A tryptophan lay exposed on a strand of the target, an archaeal Ssb-like single-stranded DNA binding protein with an OB fold, surrounded by other aromatic side chains and by charged loops. A helical minibinder of 65 residues was set against this surface.

Target sequence: MNSSELKPRTAIPEIVLEIVSKAEPRKFATDKGSGKVCSCAGKDEAGEVSLSLWNEQCDQFNEGDVVKITDGWCTEYNGQLQVSTGRNGKIEKV

Starting binder: NMYLEMLLTLAKGTNDEIALKMYFEGLNAFYRYMRMMGRELTDDEDNTAREIIPTIVTKLDELSQ

A model of the two together, with the target as the first chain:
């Protein structure tokens, strides 16, 4: 599927995005554990979408990488759609 | 989960620093409750928590600038 087909609070079977920018990770600590999340701008032939990288993903993927997300999840923040792996999702360079 | 959905709605609806910190502690209370009950989060609960965290953390970071 492509970025124009995304809907908030829905599963993403598969999407391919180019990372065009990557922000500094934001660290957090919860009673479940600590982690970090970084926000990226992603794009495909249909448009732009935000991409969230979690924990070690923040260190594995960079600007210019083309990534495939399998079993992803779409969310929304201030009118901007955001893509991440779901609980059991995968992200990999292509 | 109705409790997590309430936290998400509240977090999206405010830019008040004190409120955002309170909602983040509400998520921690949920985690403590799950640990006390010996229960894992469902996929839906995890997806909602993973939406709550960056919503709050991003807003708090923006407020500190």
């Amino acid at each position: 599927m492509n970025s124009s087909e995304l809907k908030p609070r829905t599963a993403i079977p598969e999407i391919v995005l180019e990372i065009v920018s990557k922000a500094e990770p934001r660290k957090f600590a919860t009673d479940k554990g600590s982690g970090k999340v970084c926000s990226c701008a992603g794009k495909d032939e249909a448009g732009e979408v935000s991409l969230s990288l979690w924990n070690e993903q923040c260190d594995q993927f960079n600007e210019g990488d083309v990534v495939k997300i399998t079993d992803g999840w779409c969310t929304e923040y201030n009118g901007q759609l955001q893509v991440s792996t779901g609980r059991n999702g995968k992200i990999e360079k292509v | 989960n109705m409790y997590l959905e309430m936290l998400l709605t509240l977090a999206k609806g405010t830019n008040d620093e004190i409120a955002l910190k309170m909602y983040f502690e509400g998520l921690n209370a949920f985690y403590r409750y799950m640990r006390m009950m010996g229960r894992e989060l469902t996929d839906d609960e995890d997806n909602t928590a993973r939406e709550i965290i960056p919503t709050i953390v991003t807003k708090l970071d923006e407020l500190s600038q």

At the outset, the binder's third helix crossed that tryptophan, Trp54, and its second helix lay along the target from Ala29 to Lys32. Each round altered the working design, meaning the best one so far. All structures and effects described here were predicted by computation and assessed at the interface, with nothing measured.

The first round introduced F24Y/L41D, and predicted affinity improved over the starting design. In helix 2, Tyr24 kept the phenylalanine's packing against target Ala29 and Thr30 and added a hydrogen bond to the Ala29 backbone. In the binder's loop, Asp41 retained a backbone hydrogen bond to target Arg87 and formed salt bridges with both Arg87 and Lys32. Either gain may have helped, and both changes were carried forward.

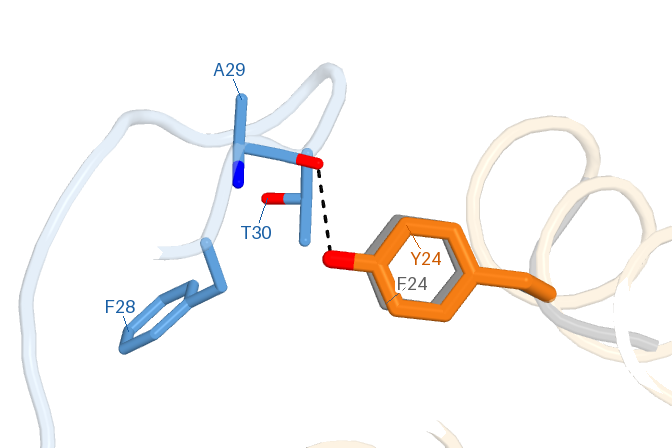
F24Y beside target Phe28, Ala29 and Thr30, with the old side chain in gray, the new one in orange and target residues in blue. Only one of the repeated predictions is pictured each time, with dashes for its possible hydrogen bonds; the discussion ignores those that don't recur across predictions.

When R35Y/R50E was made, predicted binding fell sharply. Arg35 in helix 2 had bonded to target Asp31, whereas Tyr35 lay against target Phe28, Gly35, Val37 and Trp54, with the binder docked differently. Glu50 in helix 3 still touched Trp54. The rearrangement could not be assigned to either change, and neither was kept.

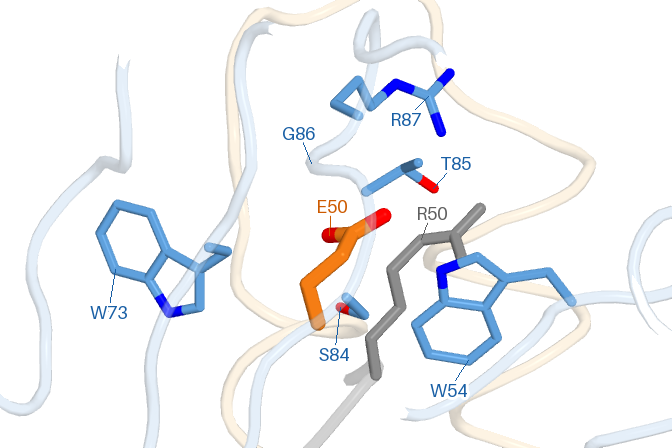
R50E with target Trp54, Trp73 and Ser84 through Arg87.

The R50K variant looked, as modelled, like a worse binder than the working design. Lysine stayed against target Trp54 but lost the arginine's contact with Gly86, and binder Asp43 lost a hydrogen bond to target Asn88. Since the charge was unchanged, arginine's reach or shape may have mattered in this setting, and it was retained.

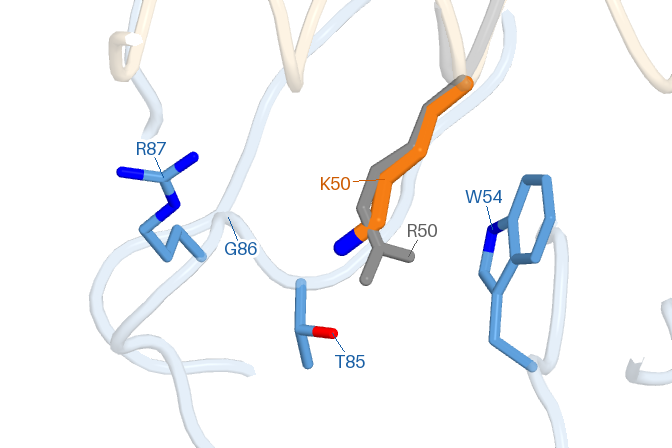
R50K with target Trp54, Thr85, Gly86 and Arg87.

The complex bearing Y31S was predicted to be far looser than that of the working design. Tyr31 in helix 2 had rested against target Thr30, Asp31 and Lys32, and with serine the binder could no longer be placed reliably. The broad ring probably gave this stretch of the target a support that a small side chain could not.

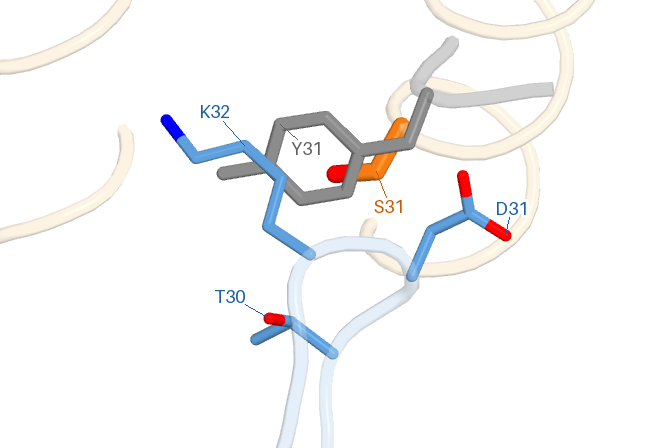
Y31S with target Thr30, Asp31 and Lys32.

For Y31E, computed affinity declined from the working design. Glutamate still lay against target Asp31 and Lys32, and it hydrogen-bonded to their backbones and to Thr30. However, binder Asn28, Arg32 and Arg35 each lost an interaction with Asp31. An acid beside that acidic residue may have unsettled the network, and the tyrosine stayed.

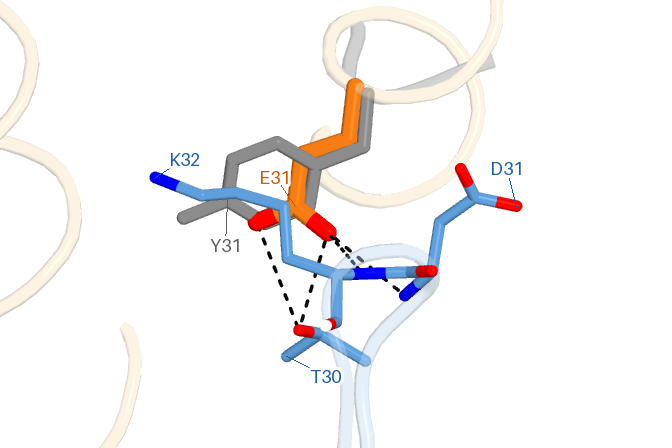
Y31E with target Thr30, Asp31 and Lys32.

Making L27Y/T55A sent predicted binding steeply down. Leu27 in helix 2 had only grazed target Thr30, while Tyr27 pressed against Thr30 and Lys32. Binder Tyr31 lost its own packing on Thr30, as did Tyr24 on target Ala29. In helix 3, Ala55 met target Tyr77 as threonine had. The added ring may have crowded its neighbours, though the discarded pair did not isolate that effect.

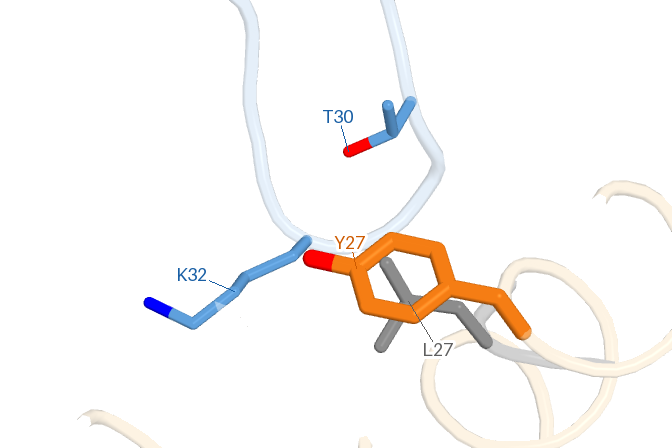
L27Y with target Thr30 and Lys32.

The P54F variant was modelled as a far better binder than the working design. Proline in helix 3 had touched only target Trp54, but phenylalanine also reached Val37, Tyr77 and Gln82. Elsewhere, binder Glu62 gained a hydrogen bond to Tyr77, and Arg50 one to the backbone of target Thr85. The ring apparently covered a largely nonpolar patch, and removing proline may also have steadied the helix. This change joined the working design.

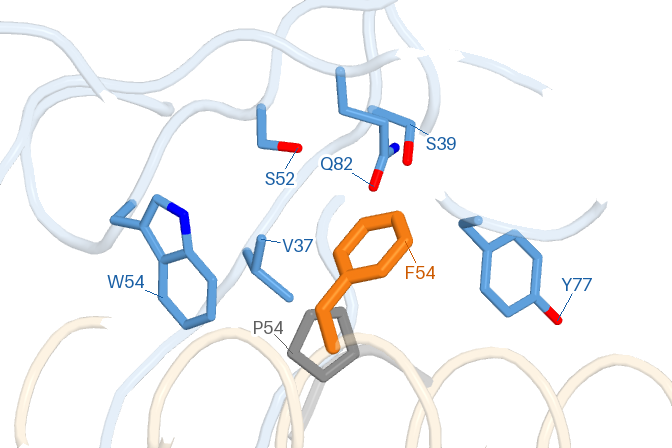
P54F with target Val37, Ser39, Ser52, Trp54, Tyr77 and Gln82.

With K12R/I53A, the complex was expected to be much looser. Lys12 in helix 1 had hydrogen-bonded to the backbone of target Glu76, which arginine scarcely reached. Ile53 in helix 3 had nestled among target Phe28, Thr30 and Trp54, while alanine made no lasting contact. Lost nonpolar packing was a plausible cause, although both changes could have contributed. Both were dropped.

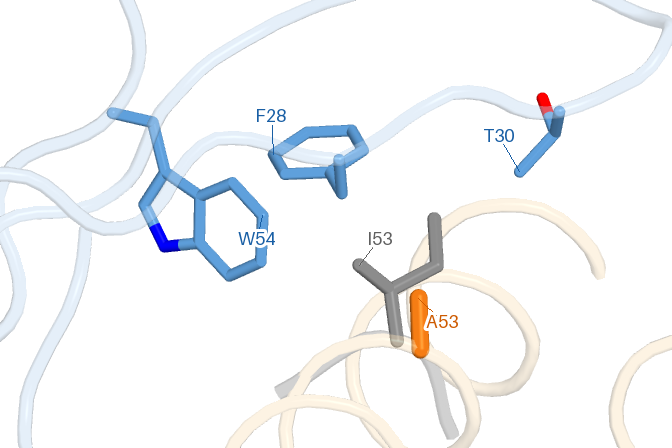
I53A with target Phe28, Thr30 and Trp54.

The affinity prediction for K12L/R32A was a decline from the working design. Leu12 could not supply the side-chain hydrogen bond to target Glu76, and Ala32 in helix 2 gave up the arginine's packing and salt bridge with target Asp31. Each change removed a positive group facing an acidic residue, and neither was adopted.

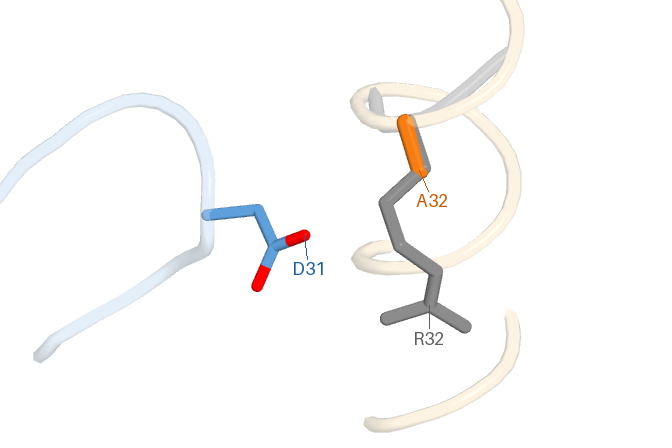
R32A with target Asp31.

Once F54L was made, predicted binding went down. Leucine held on to target Val37 and Trp54 but fell short of Tyr77 and Gln82, and binder Thr42 and Asp43 lost contacts with target Arg87. Hydrophobic character alone seemed unable to replace the ring's reach, so phenylalanine remained.

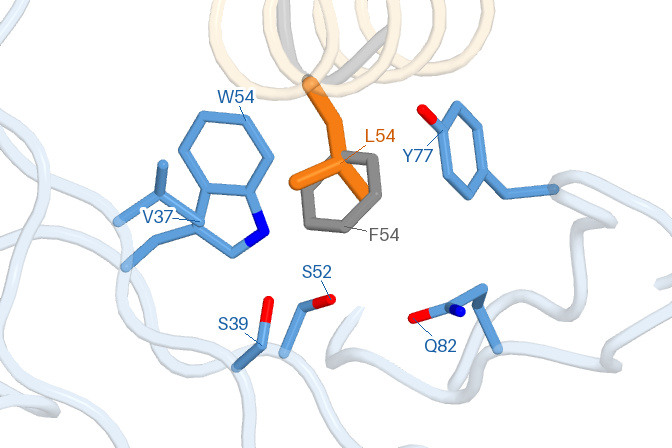
F54L with target Val37, Ser39, Ser52, Trp54, Tyr77 and Gln82.

The R50K/D61E variant looked neither better nor worse in predicted binding, and the working design stood. Lys50 kept contact with target Trp54 but lost the hydrogen bond to Thr85. Glu61, late in helix 3, preserved the packing and salt bridge with target Arg26. The contacts did not explain why lysine was tolerated here, where both Glu61 and Phe54 distinguished the binder from the earlier R50K variant.

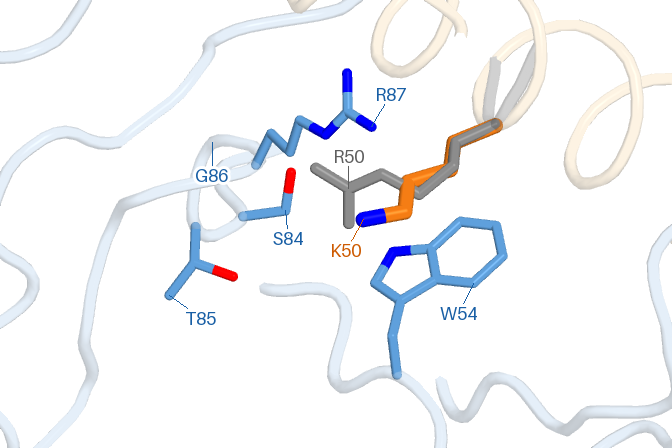
R50K with target Trp54 and Ser84 through Arg87.

The complex carrying D43N/F54Q was predicted to be about as tight as that of the working design. Asn43 in helix 3 still lay against target Arg87, without the salt bridge or the hydrogen bond to Asn88. Gln54 kept target Val37 and Trp54 and exchanged packing on Tyr77 and Gln82 for hydrogen bonds to Ser39 and Ser52. Those bonds, unavailable to leucine, may have compensated for the missing ring. The pair was not taken up.

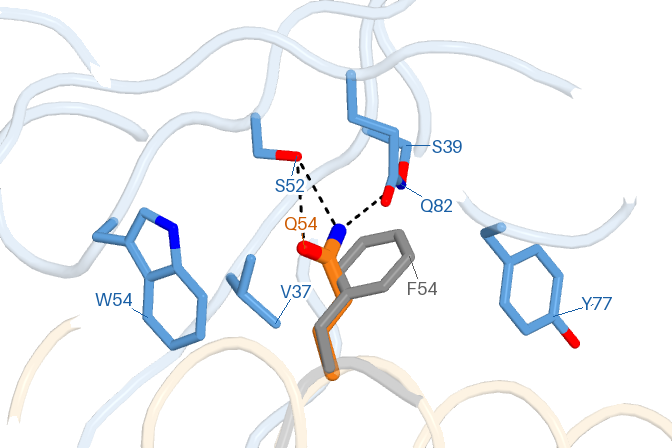
F54Q with target Val37, Ser39, Ser52, Trp54, Tyr77 and Gln82.

For E5S/D46N, computed affinity showed no real departure from the working design, which was retained. Ser5 in helix 1 lost the salt bridge to target Arg9. Asn46 in helix 3 lost the one to target Lys32 but still rested on Arg87. These ion pairs seemed dispensable, perhaps because other binder acids served the same partners.

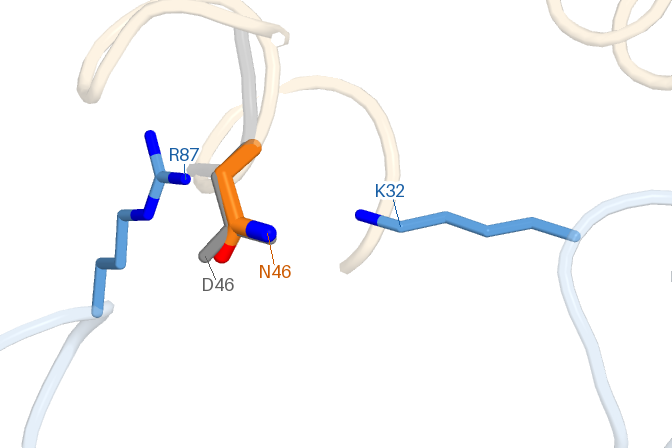
D46N with target Lys32 and Arg87.

When the binder was given E51V/T58L, predicted binding dropped markedly. Both changes lay in helix 3. Val51 kept contact with target Thr75 but lost the salt bridge to Arg9, and Leu58 kept target Tyr77 but lost Arg26. Binder Glu5, Lys12 and Tyr24 also lost polar bonds. Leaving Arg9 without either acidic partner may have been costly, though the leucine's share was unknown. The pair was rejected.

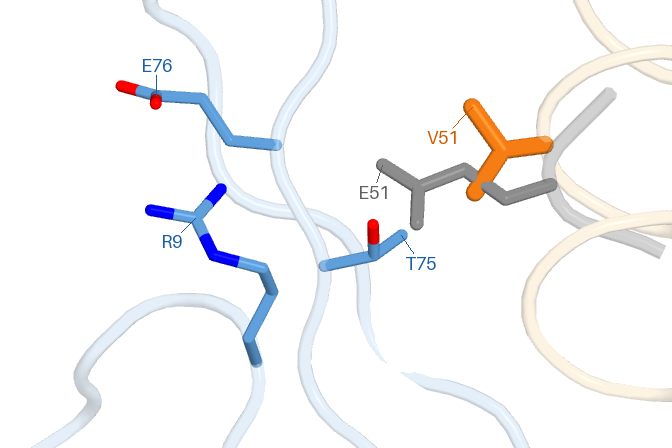
E51V with target Arg9, Thr75 and Glu76.

The T55N variant appeared to match the working design in modelled binding and was not carried forward. Asparagine lay against target Tyr77 as threonine had, suggesting that this contact did not require threonine's branched shape. Elsewhere, polar bonds were gained to the target backbone at Gly86 and Arg87 and lost at Asp31 and Thr85.

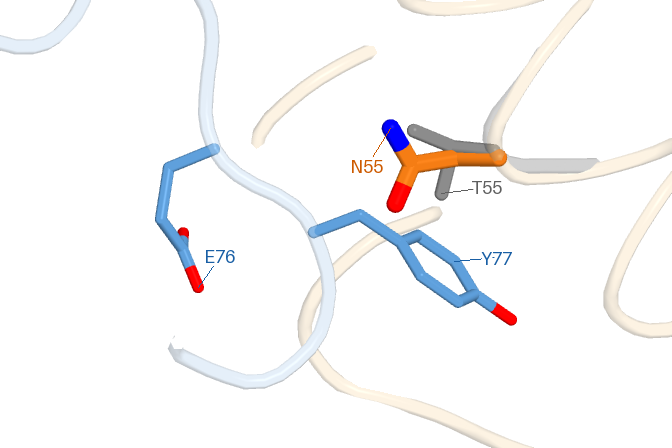
T55N with target Glu76 and Tyr77.

With Y24W/R50M, the predicted complex was essentially no tighter or looser, and the working design stayed. Trp24 preserved the hydrogen bond to the backbone of target Ala29 while leaning on Phe28 and Thr30. Met50 lost the bond to target Thr85 but touched both Trp54 and Gly86. At least in this combination, binder position 50 did not need a positive charge.

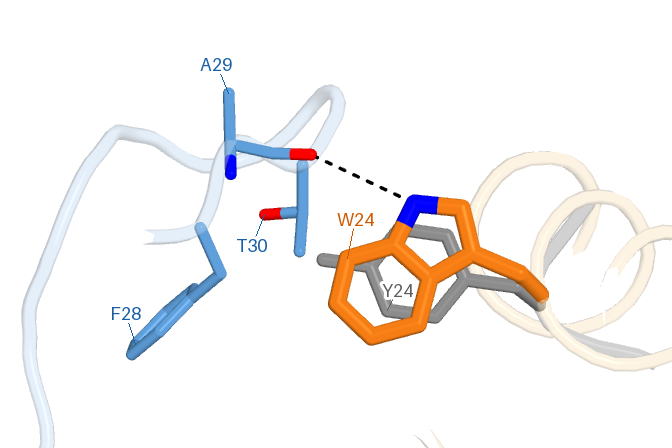
Y24W with target Phe28, Ala29 and Thr30.

After R35G/N47A, predicted binding stayed put. Gly35 gave up the hydrogen bond and salt bridge to target Asp31, and Ala47 in helix 3 still touched target Trp73. Binder Arg32 kept its own salt bridge to Asp31, which may have made Arg35 expendable. Neither change was retained.

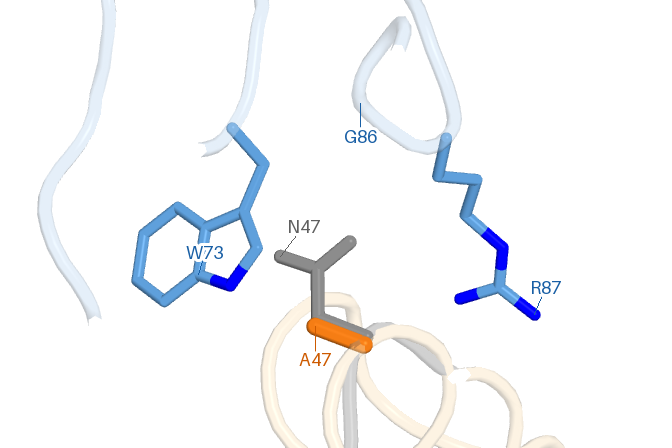
N47A with target Trp73, Gly86 and Arg87.

The I53Y/T58W variant was modelled as a far worse binder than the working design. Tyr53 kept target Phe28 and Thr30 but lost Trp54, while Trp58 added target Val37 and Ser39 to the threonine's contacts with Arg26 and Tyr77. In helix 2, Tyr24 lost its packing and Asn28 its hydrogen bond to target Asp31. The combined bulk may have shifted the binder, and the pair was set aside.

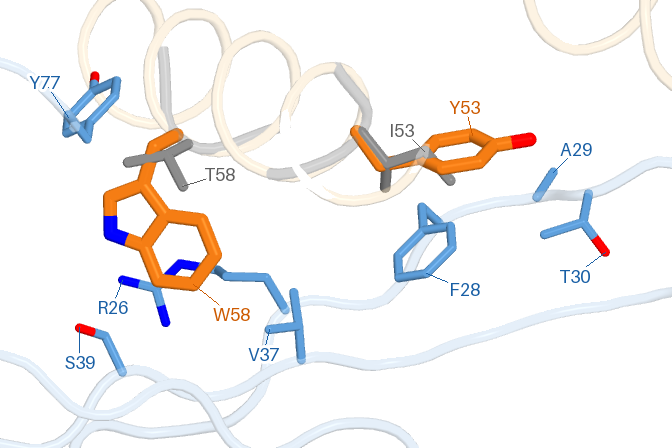
I53Y/T58W with target Arg26, Phe28, Ala29, Thr30, Val37, Ser39 and Tyr77.

The best design overall carried F24Y/L41D/P54F. Its interface was modelled with confidence, and its predicted binding was far better than at the start.

Final binder: NMYLEMLLTLAKGTNDEIALKMYYEGLNAFYRYMRMMGREDTDDEDNTAREIIFTIVTKLDELSQ

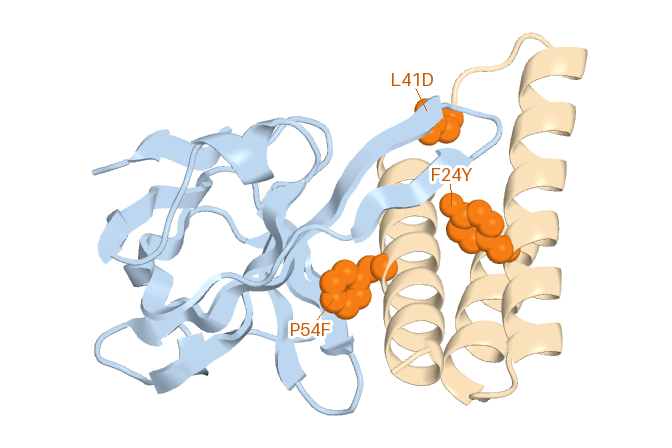
The whole final complex, with the target in pale blue, the binder in pale orange and the side chains changed by F24Y/L41D/P54F as orange spheres.

The predictions favored a binder that covered target Trp54 and its neighbours with closely fitting side chains, namely isoleucine at binder position 53 and phenylalanine at 54. Glutamine at 54 did comparably alongside D43N, whereas leucine and proline did worse. Along target Ala29 to Lys32, they favored the binder's Tyr31 and an aromatic hydrogen-bond donor at 24. Around these, the better designs matched the target's charges, with binder Asp41 facing Lys32 and Arg87, Glu51 facing Arg9, Arg32 facing Asp31 and Lys12 near Glu76, although all four were tested only in paired changes.

Binder positions 5, 35, 43, 46, 47 and 61 each tolerated a substitution in some combination, 55 accepted asparagine, and 50 depended on context, with arginine the safest choice. The predictions argued against shrinking the side chains at 31 and 53 or placing an acid at 31. On the evidence of paired changes, they also disfavored reversing the charge at 50, stripping target Arg9 of its acidic partners, and adding bulk at binder positions 27, 53 and 58.